The target was PTS sorbitol transporter subunit IIA from Actinomycetes.

Target sequence: MAVYYESTILRAGEEAPDMLDGGVVILYADPIPDALESVSVVHSPAGAPEREVRVGDVFRLGEEEVELIAVGDRAHENLKTLGHIVVYVNPEEGTQLLPGAVHGRGTVSLPSAGAKLSLSGQP

Starting nanobody, numbered sequentially along the chain: EVQLVESGGGLVQAGGSLRLSCAASGFTFSRQILGWYRQAPGKQRVVVASISPKGSTSYPDSVKGRFTISRDNAKNTVYLQMNSLKPEDTAVYYCAKISPETGQADHWGQGTQVTVSS

The two are predicted to dock like this:
């Protein structure tokens, strides 16, 4: 397992905890669209992802981990160009996979400013 | 299927007020970002208000202080209160569901015409 994407949490919108309670983590690097500010976790990537996002990769947010079980066909490009990825955690069977989203299994909690996030997987 | 149905448009004199309503169905309304957009003749459709699931709002400077978006999750309805209307507010107004993947609308209503006369 190798880390291929790392970033630092800058802030979370006032409604991001409610989205997390519903199993949705919305990540966006600055500049973030105004409509998403209150529901998103804003972060500062250390660099572009070194490879494509794949099923079986591990998304880490602070101390919590989510294993990816599905990857939307725009997720990598959005992460690369915008720092934007929408993580659906433990979605119900049959939940539609949207192009900019990933589905995963695991746990998430609201990170503090300065906490780290990463993606890791086999090279 | 997602449906959004706007109402409340009409003709109003400058300085007047209008309240638009949008009845929504086909999705979990209480968990979605909703918005109002407008399209003036010859212009692109632009956002004039957005509202998060818990009620956080955003407005461009051109309408800030005059327009107020609100939602009633029990009625699956989003509203736009428009005060101090100006001729430049004349447009077709659209209710929209905003995608968290893009920050842009992914579904629209058919629109309601608002015409502000001097």
């Amino acid at each position: 397992m190798a880390v291929y994407y790392e970033s630092t949490i800058l802030r979370a919108g006032e409604e991001a905890p409610d989205m997390l309670d519903g199993g949705v983590v919305i990540l966006y690097a600055d500049p973030i669209p105004d409509a998403l500010e209150s529901v998103s976790v804003v972060h500062s990537p250390a660099g572009a992802p070194e490879r494509e996002v794949r099923v079986g990769d591990v998304f880490r947010l602070g101390e919590e981990e989510v294993e990816l079980i599905a990857v939307g066909d725009r997720a990598h490009e959005n992460l690369k160009t915008l720092g934007h990825i929408v993580v659906y955690v433990n979605p119900e069977e049959g939940t539609q996979l949207l192009p900019g989203a990933v589905h995963g299994r695991g746990t998430v909690s609201l990170p503090s400013a300065g906490a780290k996030l990463s993606l890791s997987g086999q090279p | 299927e997602v449906q959004l149905v706007e109402s409340g448009g009409g003709l109003v004199q400058a300085g007047g007020s209008l309240r638009l309503s949008c009845a929504a169905s086909g999705f979990t309304f209480s968990r979605q970002i909703l918005g109002w957009y407008r399209q003036a003749p010859g212009k692109q459709r632009v956002v004039v208000a957005s509202i998060s699931p818990k009620g956080s709002t955003s407005y461009p400077d051109s309408v800030k202080g005059r327009f107020t978006i609100s939602r009633d999750n029990a009625k699956n309805t989003v509203y736009l209160q428009m005060n101090s209307l100006k001729p430049e507010d004349t447009a077709v107004y659209y209710c929209a569901k905003i995608s968290p993947e893009t920050g842009q609308a992914d579904h629209w209503g058919q629109g309601t015409q608002v015409t502000v006369s001097s």

Every structure and binding outcome here was computed, and none was checked by experiment.

## Step 1: E101I

The E101I variant was predicted to bind the target worse. In the starting design, this CDR3 glutamate lay against target V86, L98 and G100, and hydrogen-bonded to target Y88 and, through the backbone, H84. Isoleucine gave no reliable pose. Its side chain cannot hydrogen-bond, so losing the link to Y88 was a plausible cause.

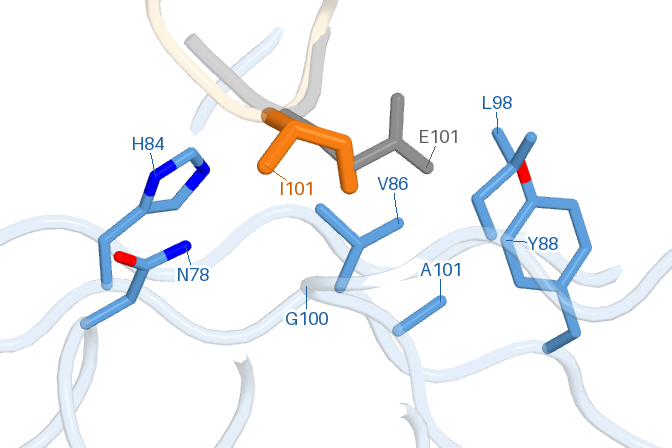
E101I, with the old side chain in gray, the new one in orange, and target residues including H84, V86 and Y88 in blue. The close-ups each come from a single predicted structure, whose polar contacts are dashed; the text counts only contacts that most of the models share.

## Step 2: E101F

Here E101F was examined, and predicted binding was diminished by it. The nanobody could not be placed with confidence. An aromatic ring might seem a good partner for target V86 and L98, but it apparently could not stand in for the flexible, polar glutamate.

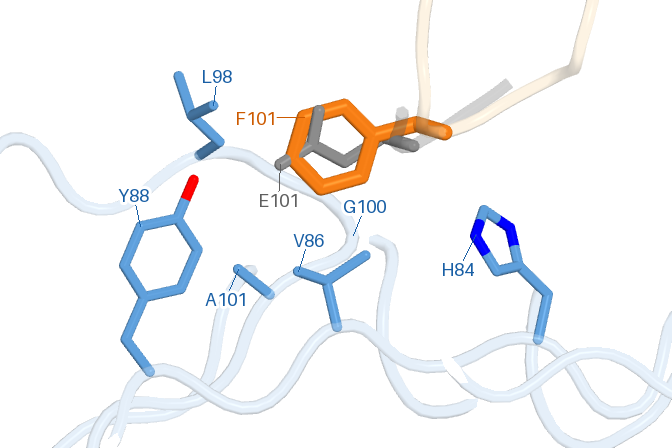
E101F among target V86, Y88 and L98.

## Step 3: G103A

With G103A in the binder, predicted binding went up. This CDR3 glycine had only grazed target P33, A35 and L36, whereas alanine settled against P33 and L36. Its methyl group probably suited that nonpolar patch and may also have steadied the loop. This variant became the parent sequence, the base for further swaps.

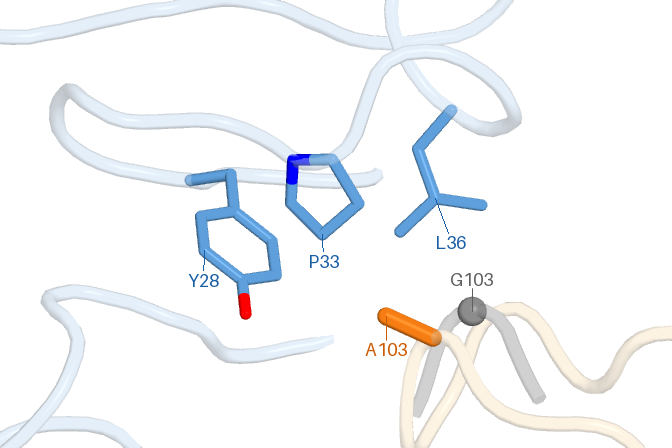
G103A beside target Y28, P33 and L36.

## Step 4: E101Q

The E101Q variant was expected to bind worse than the parent sequence, and it yielded no trustworthy pose. Glutamine has nearly the shape of glutamate and can still hydrogen-bond, but it is neutral. That suggested the charged carboxylate itself mattered, perhaps as a stronger acceptor for target Y88.

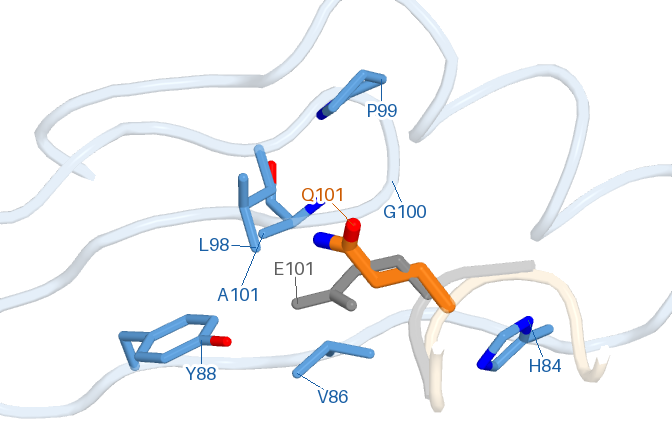
E101Q with target H84, Y88 and L98.

## Step 5: E101M

Next came E101M, which diminished modelled binding. Methionine kept the backbone bond to target H84 and the packing against V86, L98 and G100, and also reached target A101. But the hydrogen bond to Y88 disappeared, as did the backbone bond between binder S56 and target E15. Extra packing seemed a poor trade for those bonds, and glutamate stayed.

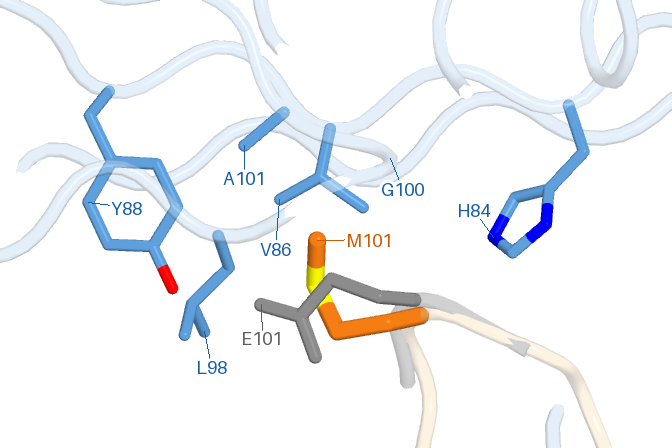
E101M among target V86, Y88, L98 and A101.

## Step 6: K54N

When K54N was made, predicted binding went down sharply. This CDR2 lysine had formed a backbone hydrogen bond to target E15 and rested along E15 and D18. Asparagine left the pose unresolved. A long, positive side chain likely complemented that acidic stretch of helix in a way a short, neutral one could not.

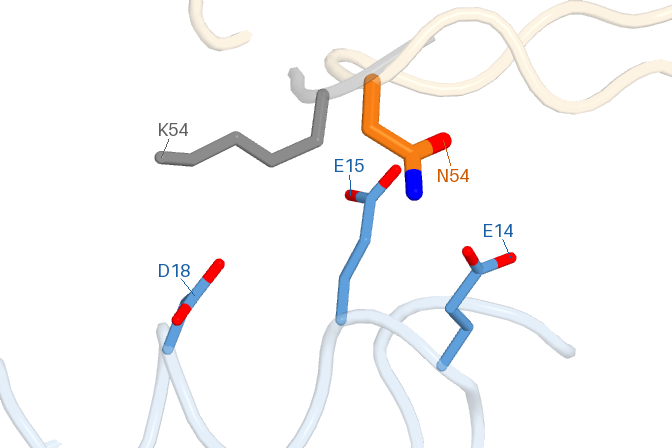
K54N near target E14, E15 and D18.

## Step 7: A103F

The A103F variant was predicted to bind far worse. Alanine had fitted against target P33 and L36, while phenylalanine produced no dependable model of the complex. The patch probably had room for a methyl group but not for a ring.

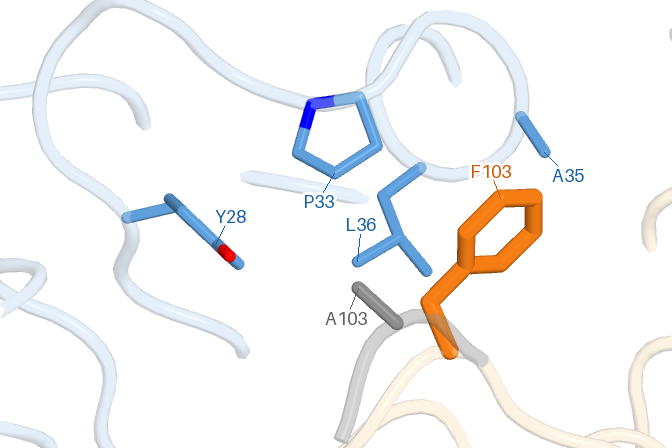
A103F beside target P33, A35 and L36.

## Step 8: T102V

Here T102V was examined, and computed binding was essentially unaffected. Threonine and valine alike only brushed target H84 from this CDR3 position. With so little contact, exchanging a hydroxyl for a methyl presumably mattered little, and the parent sequence kept threonine.

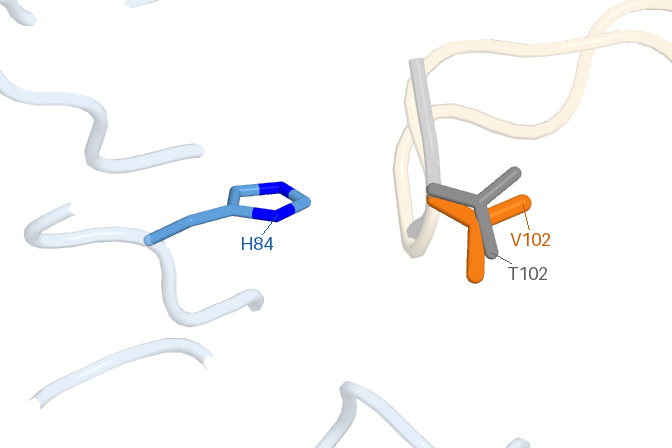
T102V next to target H84.

## Step 9: P100Q

With P100Q in the binder's CDR3, predicted binding more or less stayed put. Like proline, glutamine leaned on target I26 and made a backbone hydrogen bond to H84. It added a hydrogen bond to target Y88, but the cost of taking an amide out of water may have cancelled that gain. The swap was not kept.

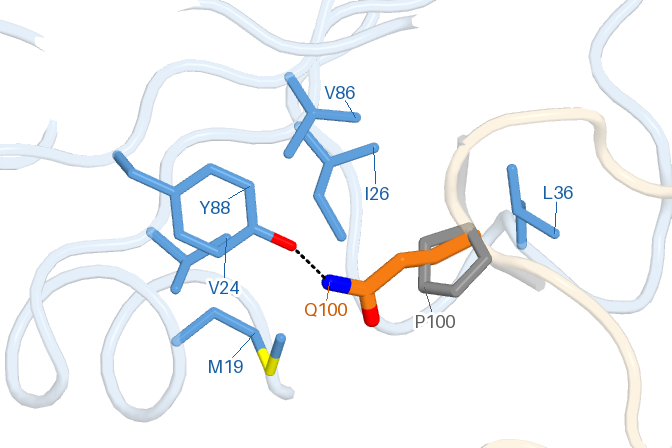
P100Q among target V24, I26 and Y88.

## Step 10: S52T

The S52T variant bound the target worse in the prediction. Threonine preserved this CDR2 serine's hydrogen bond to target E15 and added packing against V39, so the contacts alone did not explain the loss. One possibility was that a branched side chain crowded the spot.

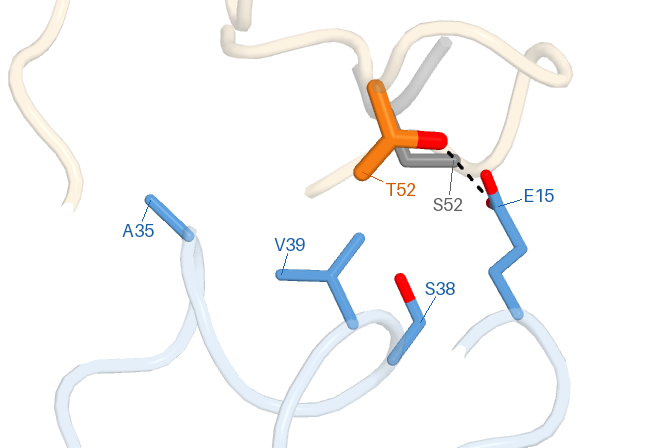
S52T near target E15, S38 and V39.

## Step 11: S52A

Then came S52A, and predicted binding was greatly enhanced by it. Alanine gave up the serine's hydrogen bond and only skimmed target E15, S38 and V39. Its neighbours gained, however: binder G55 formed a backbone hydrogen bond to target E15, and binder S56 nestled against E14 and E15. Elsewhere, binder E101 lost its backbone bond to target H84.

The smaller residue may have let CDR2 sit more snugly, a reminder to look beyond the swapped side chain. S52A joined G103A in the parent sequence.

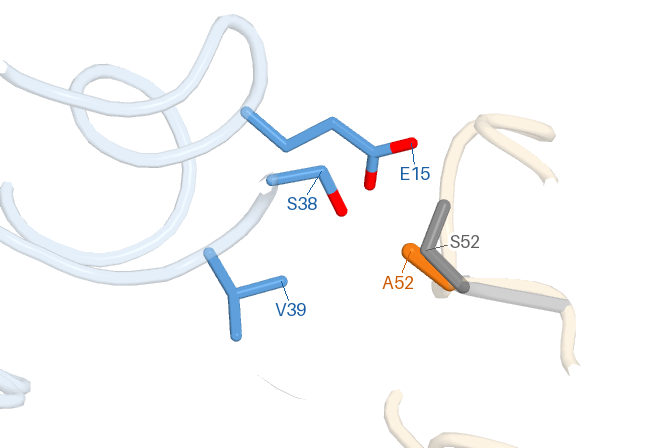
S52A with target E15, S38 and V39.

## Step 12: A52L

Once A52L was made, expected binding fell steeply. No convincing pose emerged for leucine. Alanine's light contact with target E15, S38 and V39 might have looked like space to fill, but added bulk more likely pushed the loop away.

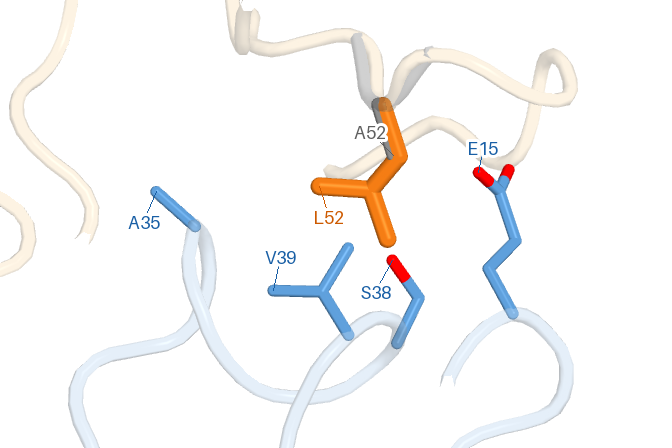
A52L laid onto the parent sequence's pose, near target E15, S38 and V39.

## Step 13: A52R

The A52R variant was predicted to bind far worse, and its placement was uncertain. Arginine could in principle pair with target E15, but size appeared to outweigh any benefit from charge. Alanine remained.

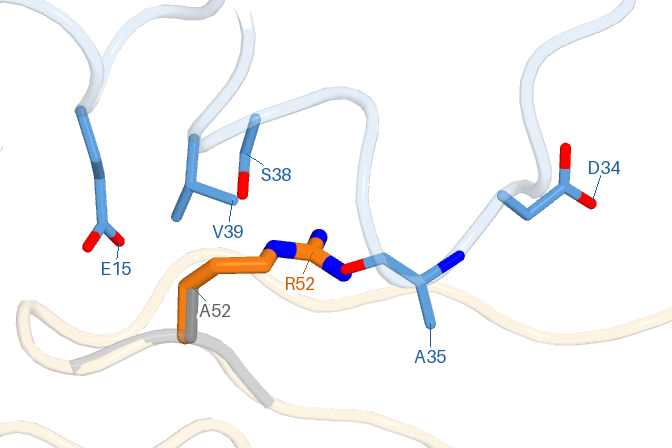
A52R laid onto the parent sequence's pose, near target E15, D34 and S38.

## Step 14: P53V

Here P53V was examined, and modelled binding was diminished by it. This CDR2 proline had made only glancing contact with target E15 and V39. Valine gained a backbone hydrogen bond to E15, and binder I33 came to rest on V39. Those gains did not account for the outcome; perhaps proline's rigidity helped shape the loop.

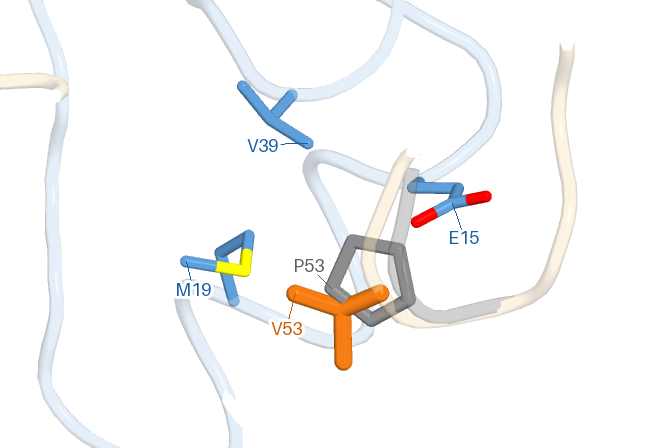
P53V beside target E15, M19 and V39.

## Step 15: P100L

With P100L in the binder, predicted binding went up markedly. Leucine showed the same contacts as proline, packing against target I26 and bonding through the backbone to H84, so they left the gain unexplained. A larger nonpolar side chain may have filled this hydrophobic area better than compact proline or polar glutamine. The swap was carried into the parent sequence.

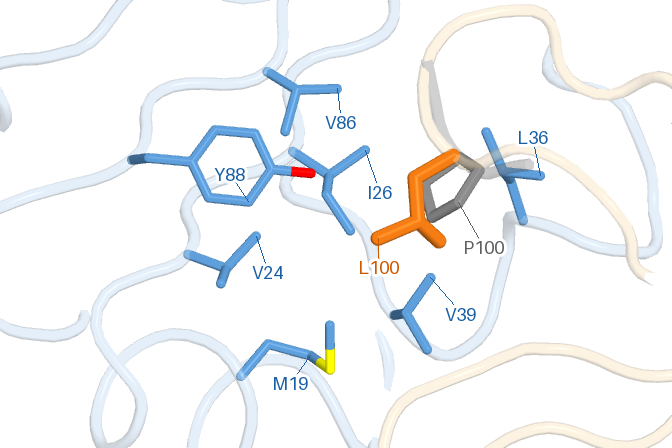
P100L among target M19, V24, I26, L36 and V86.

## Step 16: S58K

The S58K variant was predicted to bind about as well as the parent sequence. This CDR2 serine had scarcely reached target D34, whereas lysine lay against it and formed a salt bridge with target E37. Competition from water and the cost of ordering a long side chain may have offset that attraction. Serine was retained.

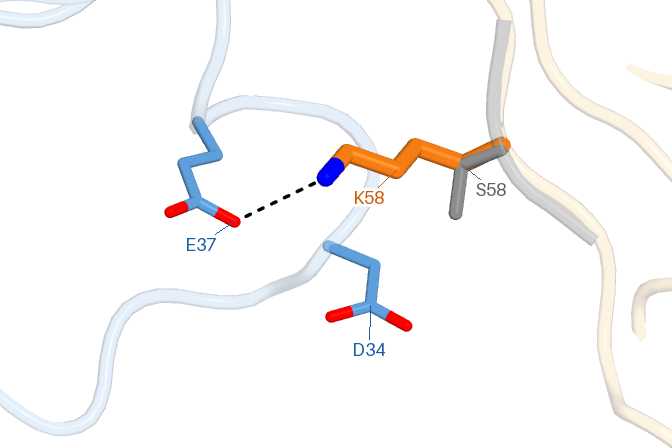
S58K with target D34 and E37.

## What this target wanted

The best design carried S52A+P100L+G103A. It was predicted to bind far better than the start, with a confidently modelled interface.

Final sequence: EVQLVESGGGLVQAGGSLRLSCAASGFTFSRQILGWYRQAPGKQRVVVASIAPKGSTSYPDSVKGRFTISRDNAKNTVYLQMNSLKPEDTAVYYCAKISLETAQADHWGQGTQVTVSS

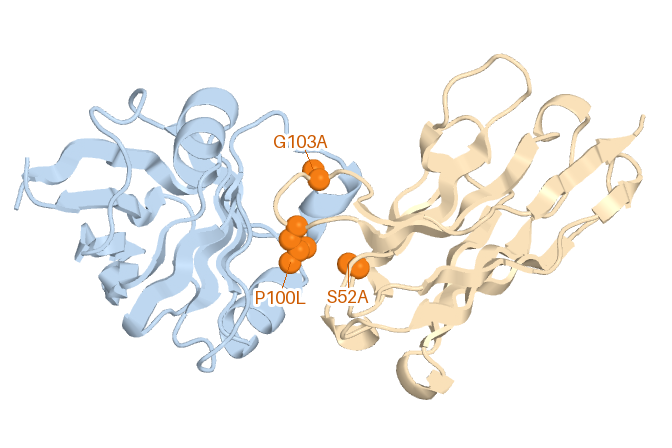
The whole final complex, with the target in pale blue, the binder in pale orange and the side chains of S52A+P100L+G103A as orange spheres.

In CDR2, the predictions favored a close fit to the target's acidic E14, E15 and D18. Binder K54, G55 and S56 made backbone hydrogen bonds to E15, with S56 also bonding to E14 and the long, positive K54 lying along D18. Position 52 did best with a tiny alanine, and proline was preferred to valine at 53.

In CDR3, they favored leucine at 100 against target I26, glutamate at 101 bonding to target Y88, and a small nonpolar alanine at 103 on target P33 and L36. Binder I33 and S50 completed the interface against target L36 and A35, respectively.

They argued against bulk at binder positions 52 and 103, asparagine at 54, and neutral replacements for E101. An added hydrogen bond or salt bridge did not by itself improve predicted binding; the gains came from nonpolar side chains that seemed to be sized for their sites.